# A nanobody against Immunity protein 8

A phenylalanine in a loop of Immunity protein 8, from Bacillota, stood out at this site, ringed by side chains from every CDR of the starting nanobody. Beside it lay a second phenylalanine and a largely nonpolar stretch of strands.

Target sequence: MVVPVLKATHTFFEPETEDDFCIAVVADIGVLNSDGADQFYFSVISPKAIIKELEDVKVLNGRGYLIVQKFNLDIVRKEINKILEDCIRPTWDEVAKAINRHLNWEYDNIQYETLEEAMARLNKDN

Starting nanobody: DVQLQESGGGLVQAGGSLRLSCAASGSIDSFKVMGWWRQAPGKEREFVARILSDGDTALADSVKGRFTISIDSAENTLALQMNRLKPEDTAVYYCFAFRLRWYWGQGTQVTVSS

Backbone model:
């Protein structure tokens, strides 16, 4: 069984107001005692930002959002760790797909080539 | 729904230059952050550069001094100017953007020959 571990969180900007924000967050998630991580993308959003968006759209799909009253990376990390507890699977690909139900996996909906597939492709082109 | 489309990739000799563009279907001024990632065959995806809505930029150490990121509001595009290209810069380059959600493009291939 492959057990996912949160290795880091990154943001590009800080909320300018305490209660009205939507912050881009990246979680680096990998396997315990292994180098490397995949990136998982999501938004941390306040109720006021949701209400403002709903003035423009009739429906806001909640996937890929964590809704919080105040921006606090400790609260965000705790919620990510709760998500990861339910994402233990036999392979990393299955783990990443399970996480992708909540957080956007960097390789979701992108044509992805394994190292073995890349090597095979390069050999064919010779 | 926002769509991003990269262009400007290609084959170039080491020391050469390329300019990548990323066209957005919505107003580019509405994004809080835009940027570029790259992935070489068999390697992990790597951050290249990003630009914030206030014009603040950050670049990966591996490309500082060689690459420049910019927004052209008149053309509604994000650009990556790549100078003094090295074989190690060979990768598929992906545009990304964020407003309330993350958006990614399909990628454009850059190949730098010796």
């Amino acid at each position: 069984m492959v057990v996912p571990v949160l290795k880091a969180t990154h943001t590009f900007f800080e909320p300018e107001t305490e209660d009205d924000f939507c912050i881009a967050v990246v979680a680096d998630i990998g396997v315990l005692n292994s180098d490397g991580a995949d990136q998982f993308y999501f938004s941390v959003i306040s109720p006021k930002a949701i209400i403002k968006e709903l003035e423009d759209v009739k429906v806001l799909n909640g996937r890929g959002y964590l809704i919080v009253q105040k921006f606090n990376l400790d609260i965000v990390r705790k919620e990510i760790n709760k998500i990861l507890e339910d994402c233990i699977r036999p392979t990393w690909d299955e783990v990443a797909k399970a996480i992708n139900r909540h957080l956007n996996w960097e390789y979701d909906n992108i044509q992805y080539e394994t190292l073995e597939e890349a090597m095979a492709r390069l050999n064919k082109d010779n | 729904d926002v769509q991003l489309q990269e262009s400007g990739g290609g084959l170039v000799q080491a020391g050469g230059s390329l300019r990548l563009s990323c066209a957005a279907s919505g107003s580019i001024d509405s994004f809080k952050v835009m940027g570029w990632w790259r992935q070489a065959p068999g390697k992990e995806r790597e951050f290249v550069a990003r630009i914030l809505s206030d014009g603040d930029t950050a670049l990966a150490d591996s490309v500082k001094g060689r690459f420049t990121i910019s927004i052209d509001s008149a053309e509604n595009t994000l650009a990556l100017q790549m100078n003094r290209l090295k074989p190690e810069d060979t990768a598929v380059y992906y545009c990304f953007a964020f407003r309330l959600r993350w958006y990614w493009g399909q990628g454009t291939q850059v190949t730098v020959s010796s």

Every interface here was generated by a model and every effect on binding was predicted from it, so nothing was measured. Residues are numbered sequentially along each chain, without an antibody numbering scheme.

That loop residue, target F12, touched binder V33, R50, F96 and W102. The binder's CDR3 lay across the target strands, with W102 against A24, V25, V26, Y41 and F42.

## CDR3 on the target strands

Step 1 made the swap F98H in CDR3. The phenylalanine had rested against target F13, C22, I23, A24 and S43. The variant was predicted to bind better and became the running best.

H98 kept the contacts with C22 and A24 and formed a hydrogen bond to S43. As the pose shifted, binder R50 gained a hydrogen bond to the backbone of target F12, while binder K32 lost one to the backbone of C22. Histidine probably suited this spot because it offered both a flat ring and a polar partner for the serine hydroxyl.

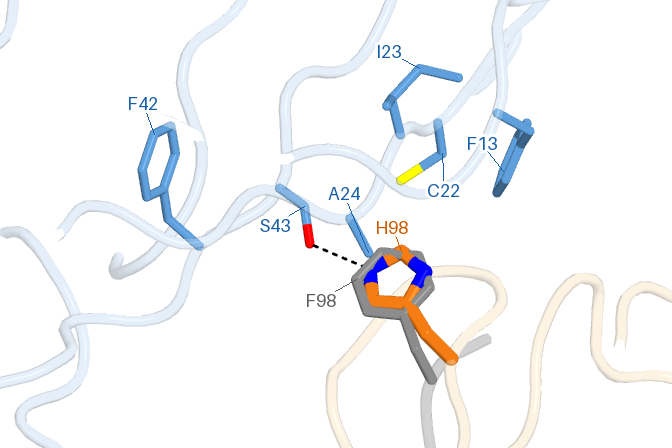
F98H, with the old side chain in gray, the new one in orange, and target F13, C22, I23, A24, F42 and S43 in blue. Dashes in these pictures mark polar contacts in a single prediction; the text follows the consensus of the predictions, so the two can differ.

## The F12–F13 loop and the E53 helix

Step 2 tried R50Q in CDR2, where the arginine both lay against target F12 and hydrogen-bonded to its backbone. Predicted affinity was lower, and the swap was dropped. Glutamine preserved the hydrogen bond but not the packing, and binder V33 also came away from F12. Thinner cover over that ring was a plausible cause.

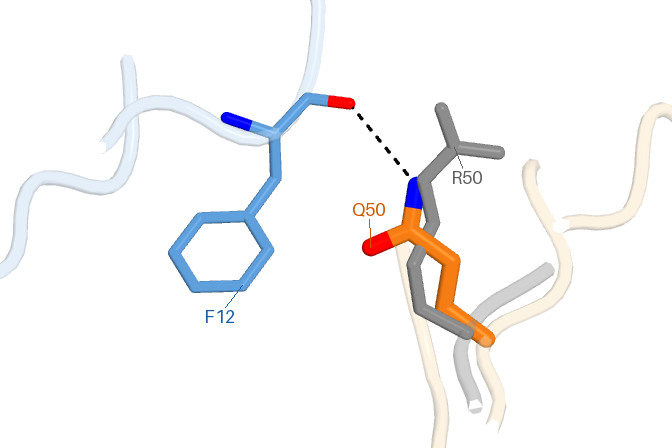
R50Q beside target F12.

Step 3 combined L52P in CDR2 with R101V in CDR3. L52 had leaned on target F13, whereas R101 only grazed S43 and Y65. The pair was predicted to bind far worse and was discarded. No reliable pose emerged, so there were no new contacts to read. Proline might have distorted CDR2, but the two effects could not be separated.

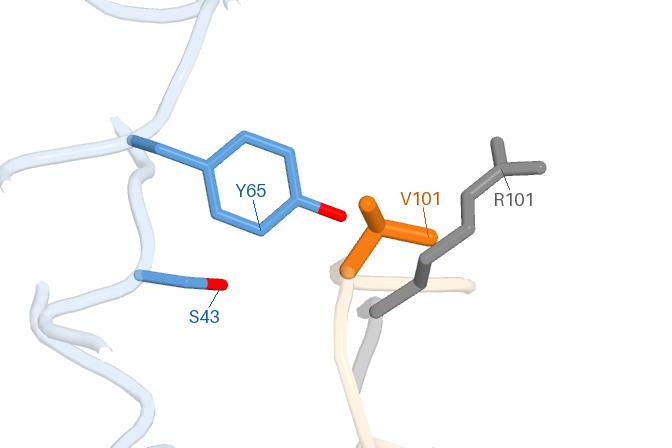
R101V near target S43 and Y65.

Step 4 paired R50K with the CDR3 swap R99L. R50 had held target F12, and R99 had formed a salt bridge with E53 on a target helix. Predicted affinity fell sharply, and neither swap was kept. The binder could not be placed with confidence, and either change might have been responsible.

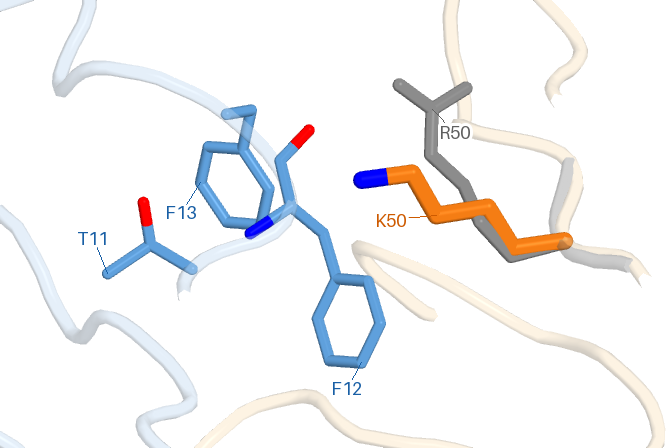
R50K laid onto the earlier design's pose, with target T11, F12 and F13.

Step 5 changed two CDR3 rings through F96M and H98L. F96 had touched target F12, while H98 had met C22 and A24 and bonded to S43. The combination was predicted to be strongly deleterious and was set aside. It gave no trustworthy pose. Both flat rings were gone and leucine could not hydrogen-bond through its side chain, but which loss mattered remained unknown.

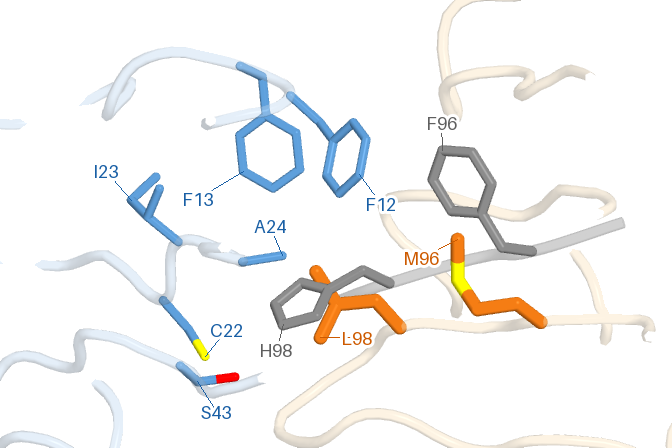
H98L and F96M with target F12, F13, C22, I23, A24 and S43.

Step 6 introduced F96A and R99S, replacing the ring against target F12 and the arginine paired with E53. This variant was predicted to bind much worse, so the running best stood. Its position on the target was uncertain. Alanine may have left a gap beside F12, although the serine could also have contributed.

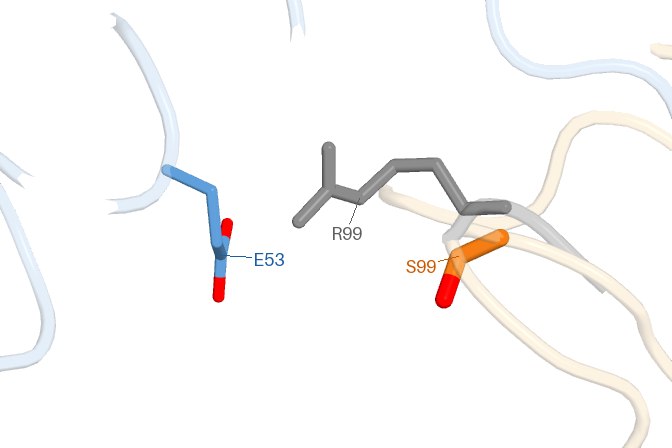
R99S laid onto the earlier design's pose, with target E53.

Step 7 made R99K alone, at the salt bridge to target E53. The swap was predicted to be neutral and was not carried forward. Lysine kept the positive charge but found no lasting contact with the target, which suggested that this salt bridge contributed little.

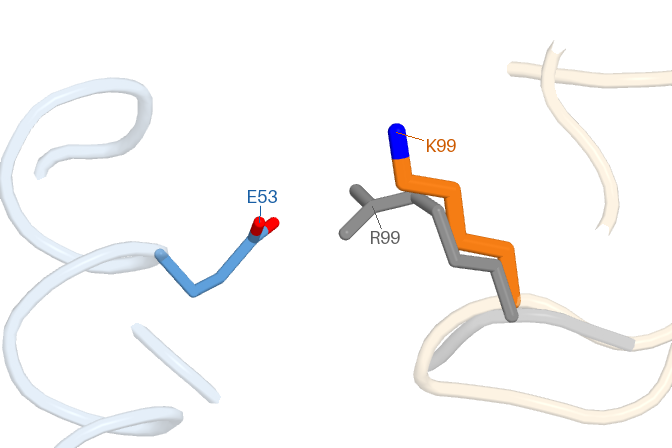
R99K near target E53.

Step 8 tested R50M, again replacing the arginine that covered target F12 and bonded to its backbone. Predicted affinity was essentially unchanged, and R50 stayed. Methionine retained the packing without the hydrogen bond, the reverse of glutamine. Together, the two variants suggested that contact with the ring mattered more than the bond.

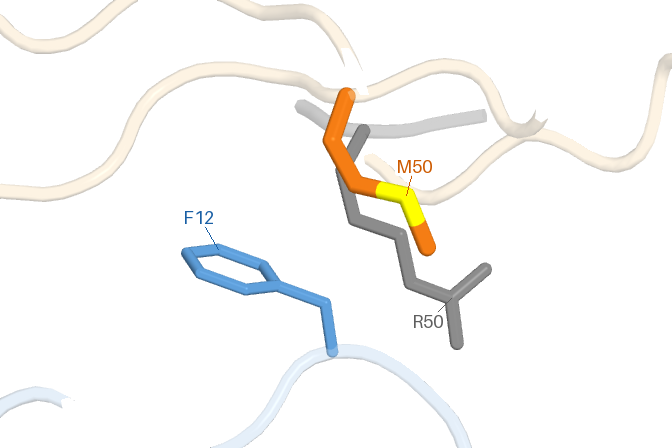
R50M beside target F12.

Step 9 joined L52S to R99K, at positions that had contacted target F13 and E53, respectively. The variant was predicted to bind worse and was dropped. Neither new side chain touched the target consistently. Since R99K alone had been neutral, the likelier cost was the small, polar serine's failure to cover F13.

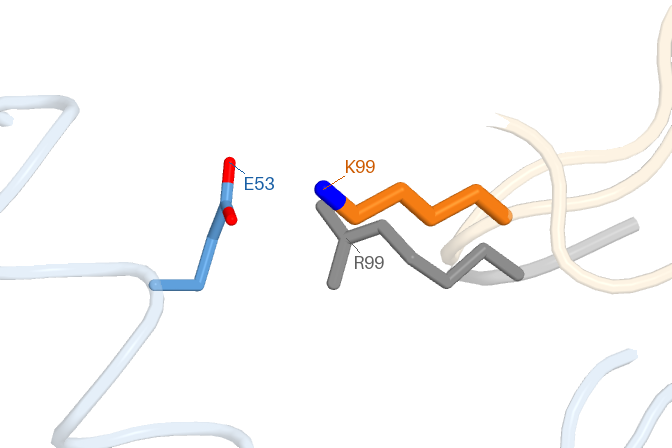
The R99K swap of this pair, with target E53.

Step 10 made R50K by itself, at the arginine against target F12. Predicted affinity was far lower, and the running best was retained. No dependable pose was found. This swap alone could therefore have accounted for step 4, leaving the effect of R99L unknown. Positive charge was evidently not enough here, but the contacts did not explain why lysine fared so much worse than methionine or glutamine.

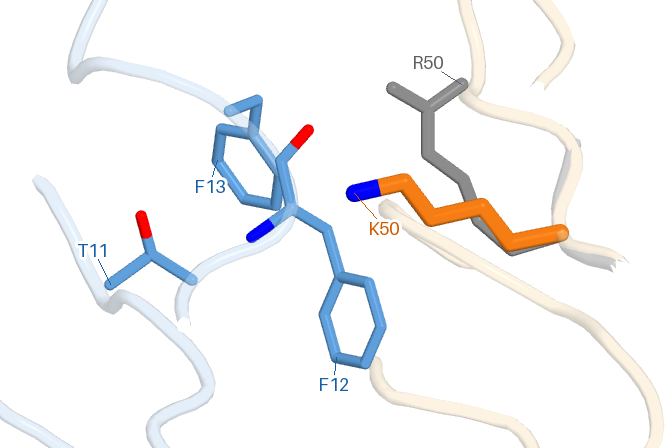
R50K alone, laid onto the earlier design's pose beside target T11, F12 and F13.

## CDR3 around C22, S43 and Y65

Step 11 combined M34T in CDR1 with L100I in CDR3. M34 had no regular contact with the target. L100 had lain against target C22 and E53, with its backbone hydrogen-bonded to S43 and Y65. The pair was predicted to be beneficial, and both swaps joined H98 in the running best.

T34 also stayed clear of the target. I100 kept the leucine's contacts and added packing against I45 and Y65, while binder R101 gained a salt bridge to E53. Isoleucine, which branches closer to the backbone, may have fitted this surface more closely, though this step alone could not divide the credit.

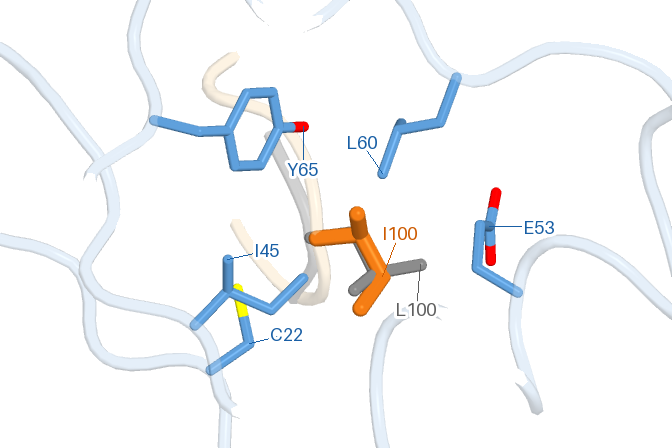
L100I among target C22, I45, E53, L60 and Y65.

Step 12 applied H98F and I100F. H98 had contacted target C22, A24 and S43, and the I100 side chain had met C22, I45, E53 and Y65. The variant was predicted to bind worse and was not kept.

In a shifted pose, F98 reached F13 and I23 but made no hydrogen bond to S43. F100 lost the packing against I45 and Y65 and the backbone bond to Y65. Binder R50 no longer lay against F12, and the R101 salt bridge broke. New contacts from binder K32 to the target C22 backbone and from binder Q109 to target A118 apparently did not compensate. The larger rings may have unseated CDR3.

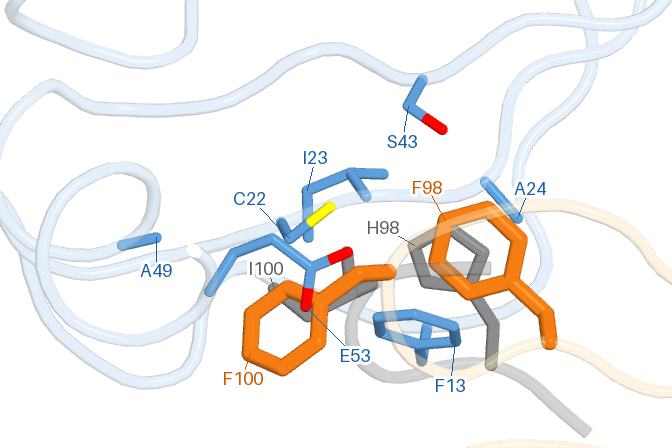
I100F and H98F with target F13, C22, I23, A24, S43, A49 and E53.

Step 13 paired H98F with I100L, replacing the histidine bonded to target S43 and the isoleucine that reached I45 and Y65. Predicted affinity was lower, and both swaps were discarded. Those side-chain contacts disappeared along with the R101 salt bridge, although binder K32 bonded to the C22 backbone and R101 settled against Y65. L100 kept its backbone bonds, so side-chain fit seemed the likelier cause.

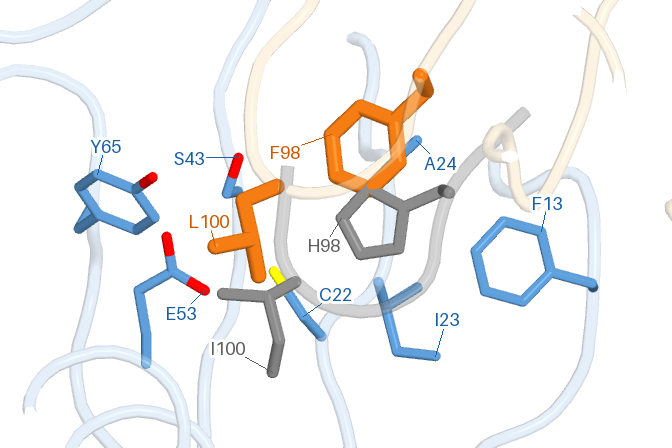
I100L and H98F with target F13, C22, I23, A24, S43, E53 and Y65.

Step 14 made only I100L, where isoleucine had touched target C22, I45, E53 and Y65. The swap was predicted to be deleterious, so I100 remained. Leucine lost the packing against I45 and Y65, and binder R101 parted from E53. With T34 still present, this isolated a predicted benefit of isoleucine. The two side chains are isomers, so shape was the probable reason.

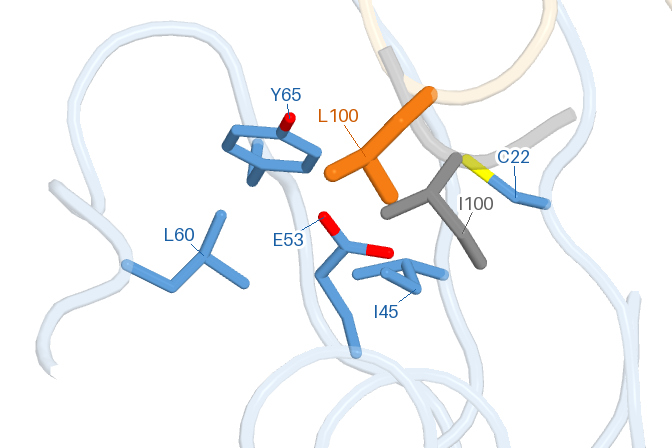
I100L among target C22, I45, E53, L60 and Y65.

Step 15 made only H98F, at the histidine that met target C22 and A24 and bonded to S43. The design was predicted to bind worse, and H98 was retained. Phenylalanine spread onto F13 and I23 but gave up the S43 hydrogen bond. Binder R50 also lost its bond to the F12 backbone, and R101 its salt bridge. As in step 1, a matched polar group appeared to be worth more than broader nonpolar contact.

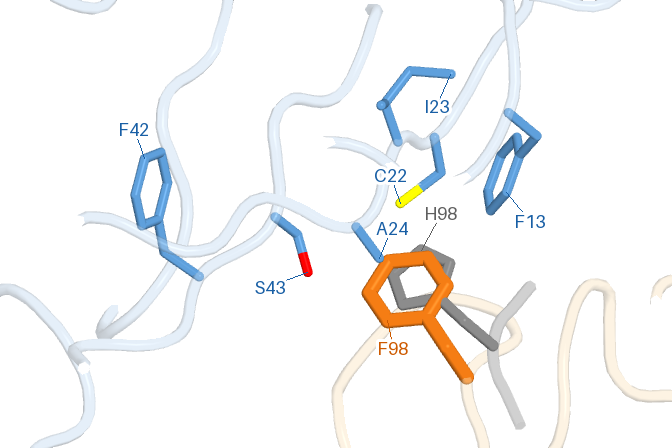
H98F with target F13, C22, I23, A24, F42 and S43.

## The edges near E53 and F13

Step 16 combined D29S in CDR1 with R101E in CDR3. D29 had made no persistent target contact, while R101 had formed the salt bridge with target E53. Predicted affinity was higher, and both swaps entered the running best.

S29 stayed away from the target, and E101 merely brushed Y65. The contacts did not explain the gain, and neither swap was tested alone. The result did suggest that losing the R101 salt bridge had not been the main cost in steps 12 to 15.

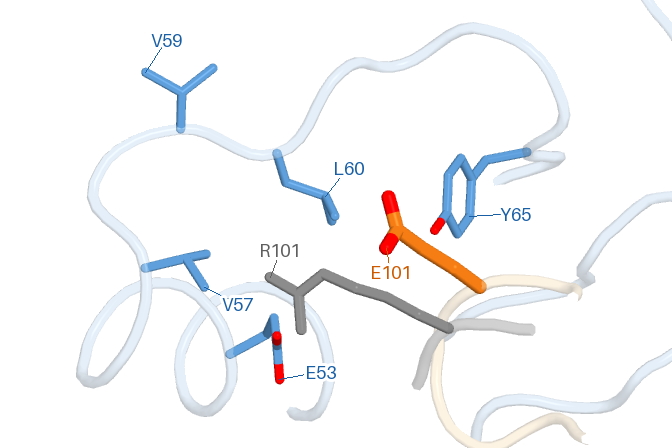
R101E near target E53, V57, V59, L60 and Y65.

Step 17 tried L52V in CDR2, where leucine had rested on target F13. The variant was predicted to bind about as well, and L52 was kept. Valine still reached F13, unlike the earlier serine, so a smaller aliphatic side chain seemed sufficient.

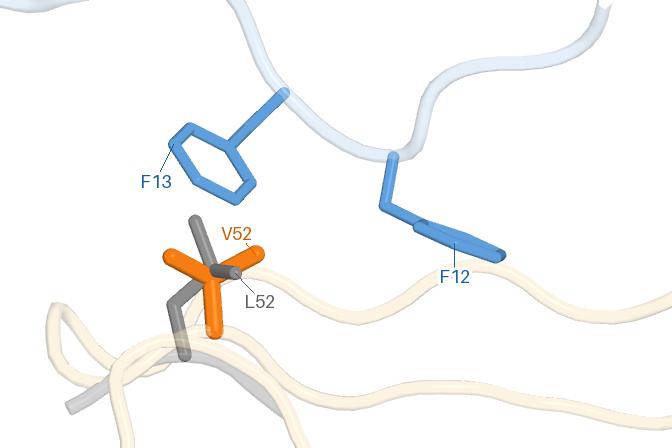
L52V beside target F12 and F13.

## The whole interface

The overall best was the design from step 16, carrying D29S, M34T, F98H, L100I and R101E. It was predicted to bind far better than the starting nanobody, and its interface was modelled with confidence.

Final nanobody: DVQLQESGGGLVQAGGSLRLSCAASGSISSFKVTGWWRQAPGKEREFVARILSDGDTALADSVKGRFTISIDSAENTLALQMNRLKPEDTAVYYCFAHRIEWYWGQGTQVTVSS

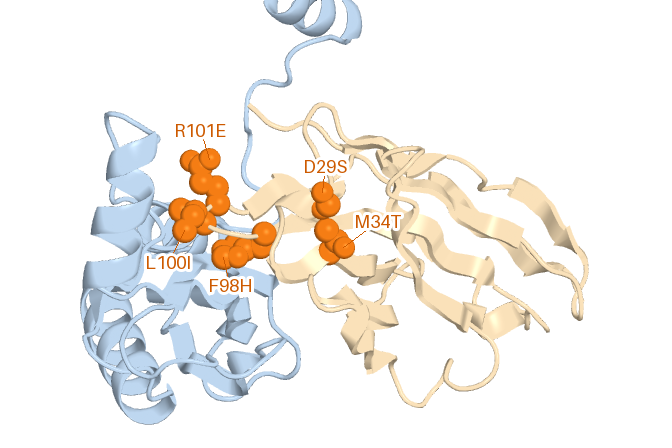
The final complex, with the target in pale blue, the binder in pale orange and the side chains that differ from the start as orange spheres.

On the target strands, the predictions favored histidine at binder position 98, a compact ring able to hydrogen-bond to S43. At 100 they favored isoleucine, fitted against C22, E53 and Y65 with its backbone bonded to S43 and Y65. Binder W102 covered much of the neighboring surface, helped by framework W37 and W104, though none of these was varied.

Around target F12 and F13, the predictions favored nonpolar cover: arginine or methionine at binder position 50, and leucine or valine at 52. F96 seemed worth preserving, although it was only changed in pairs. Individual salt bridges to target E53 appeared dispensable.

The predictions argued against lysine or glutamine at 50, phenylalanine at 98, leucine at 100 and probably serine at 52. Proline at 52, leucine at 98 and phenylalanine at 100 were suspect only from paired swaps. Overall, the predictions favored close-fitting nonpolar side chains on the phenylalanine loop and strands, with a polar partner for target S43.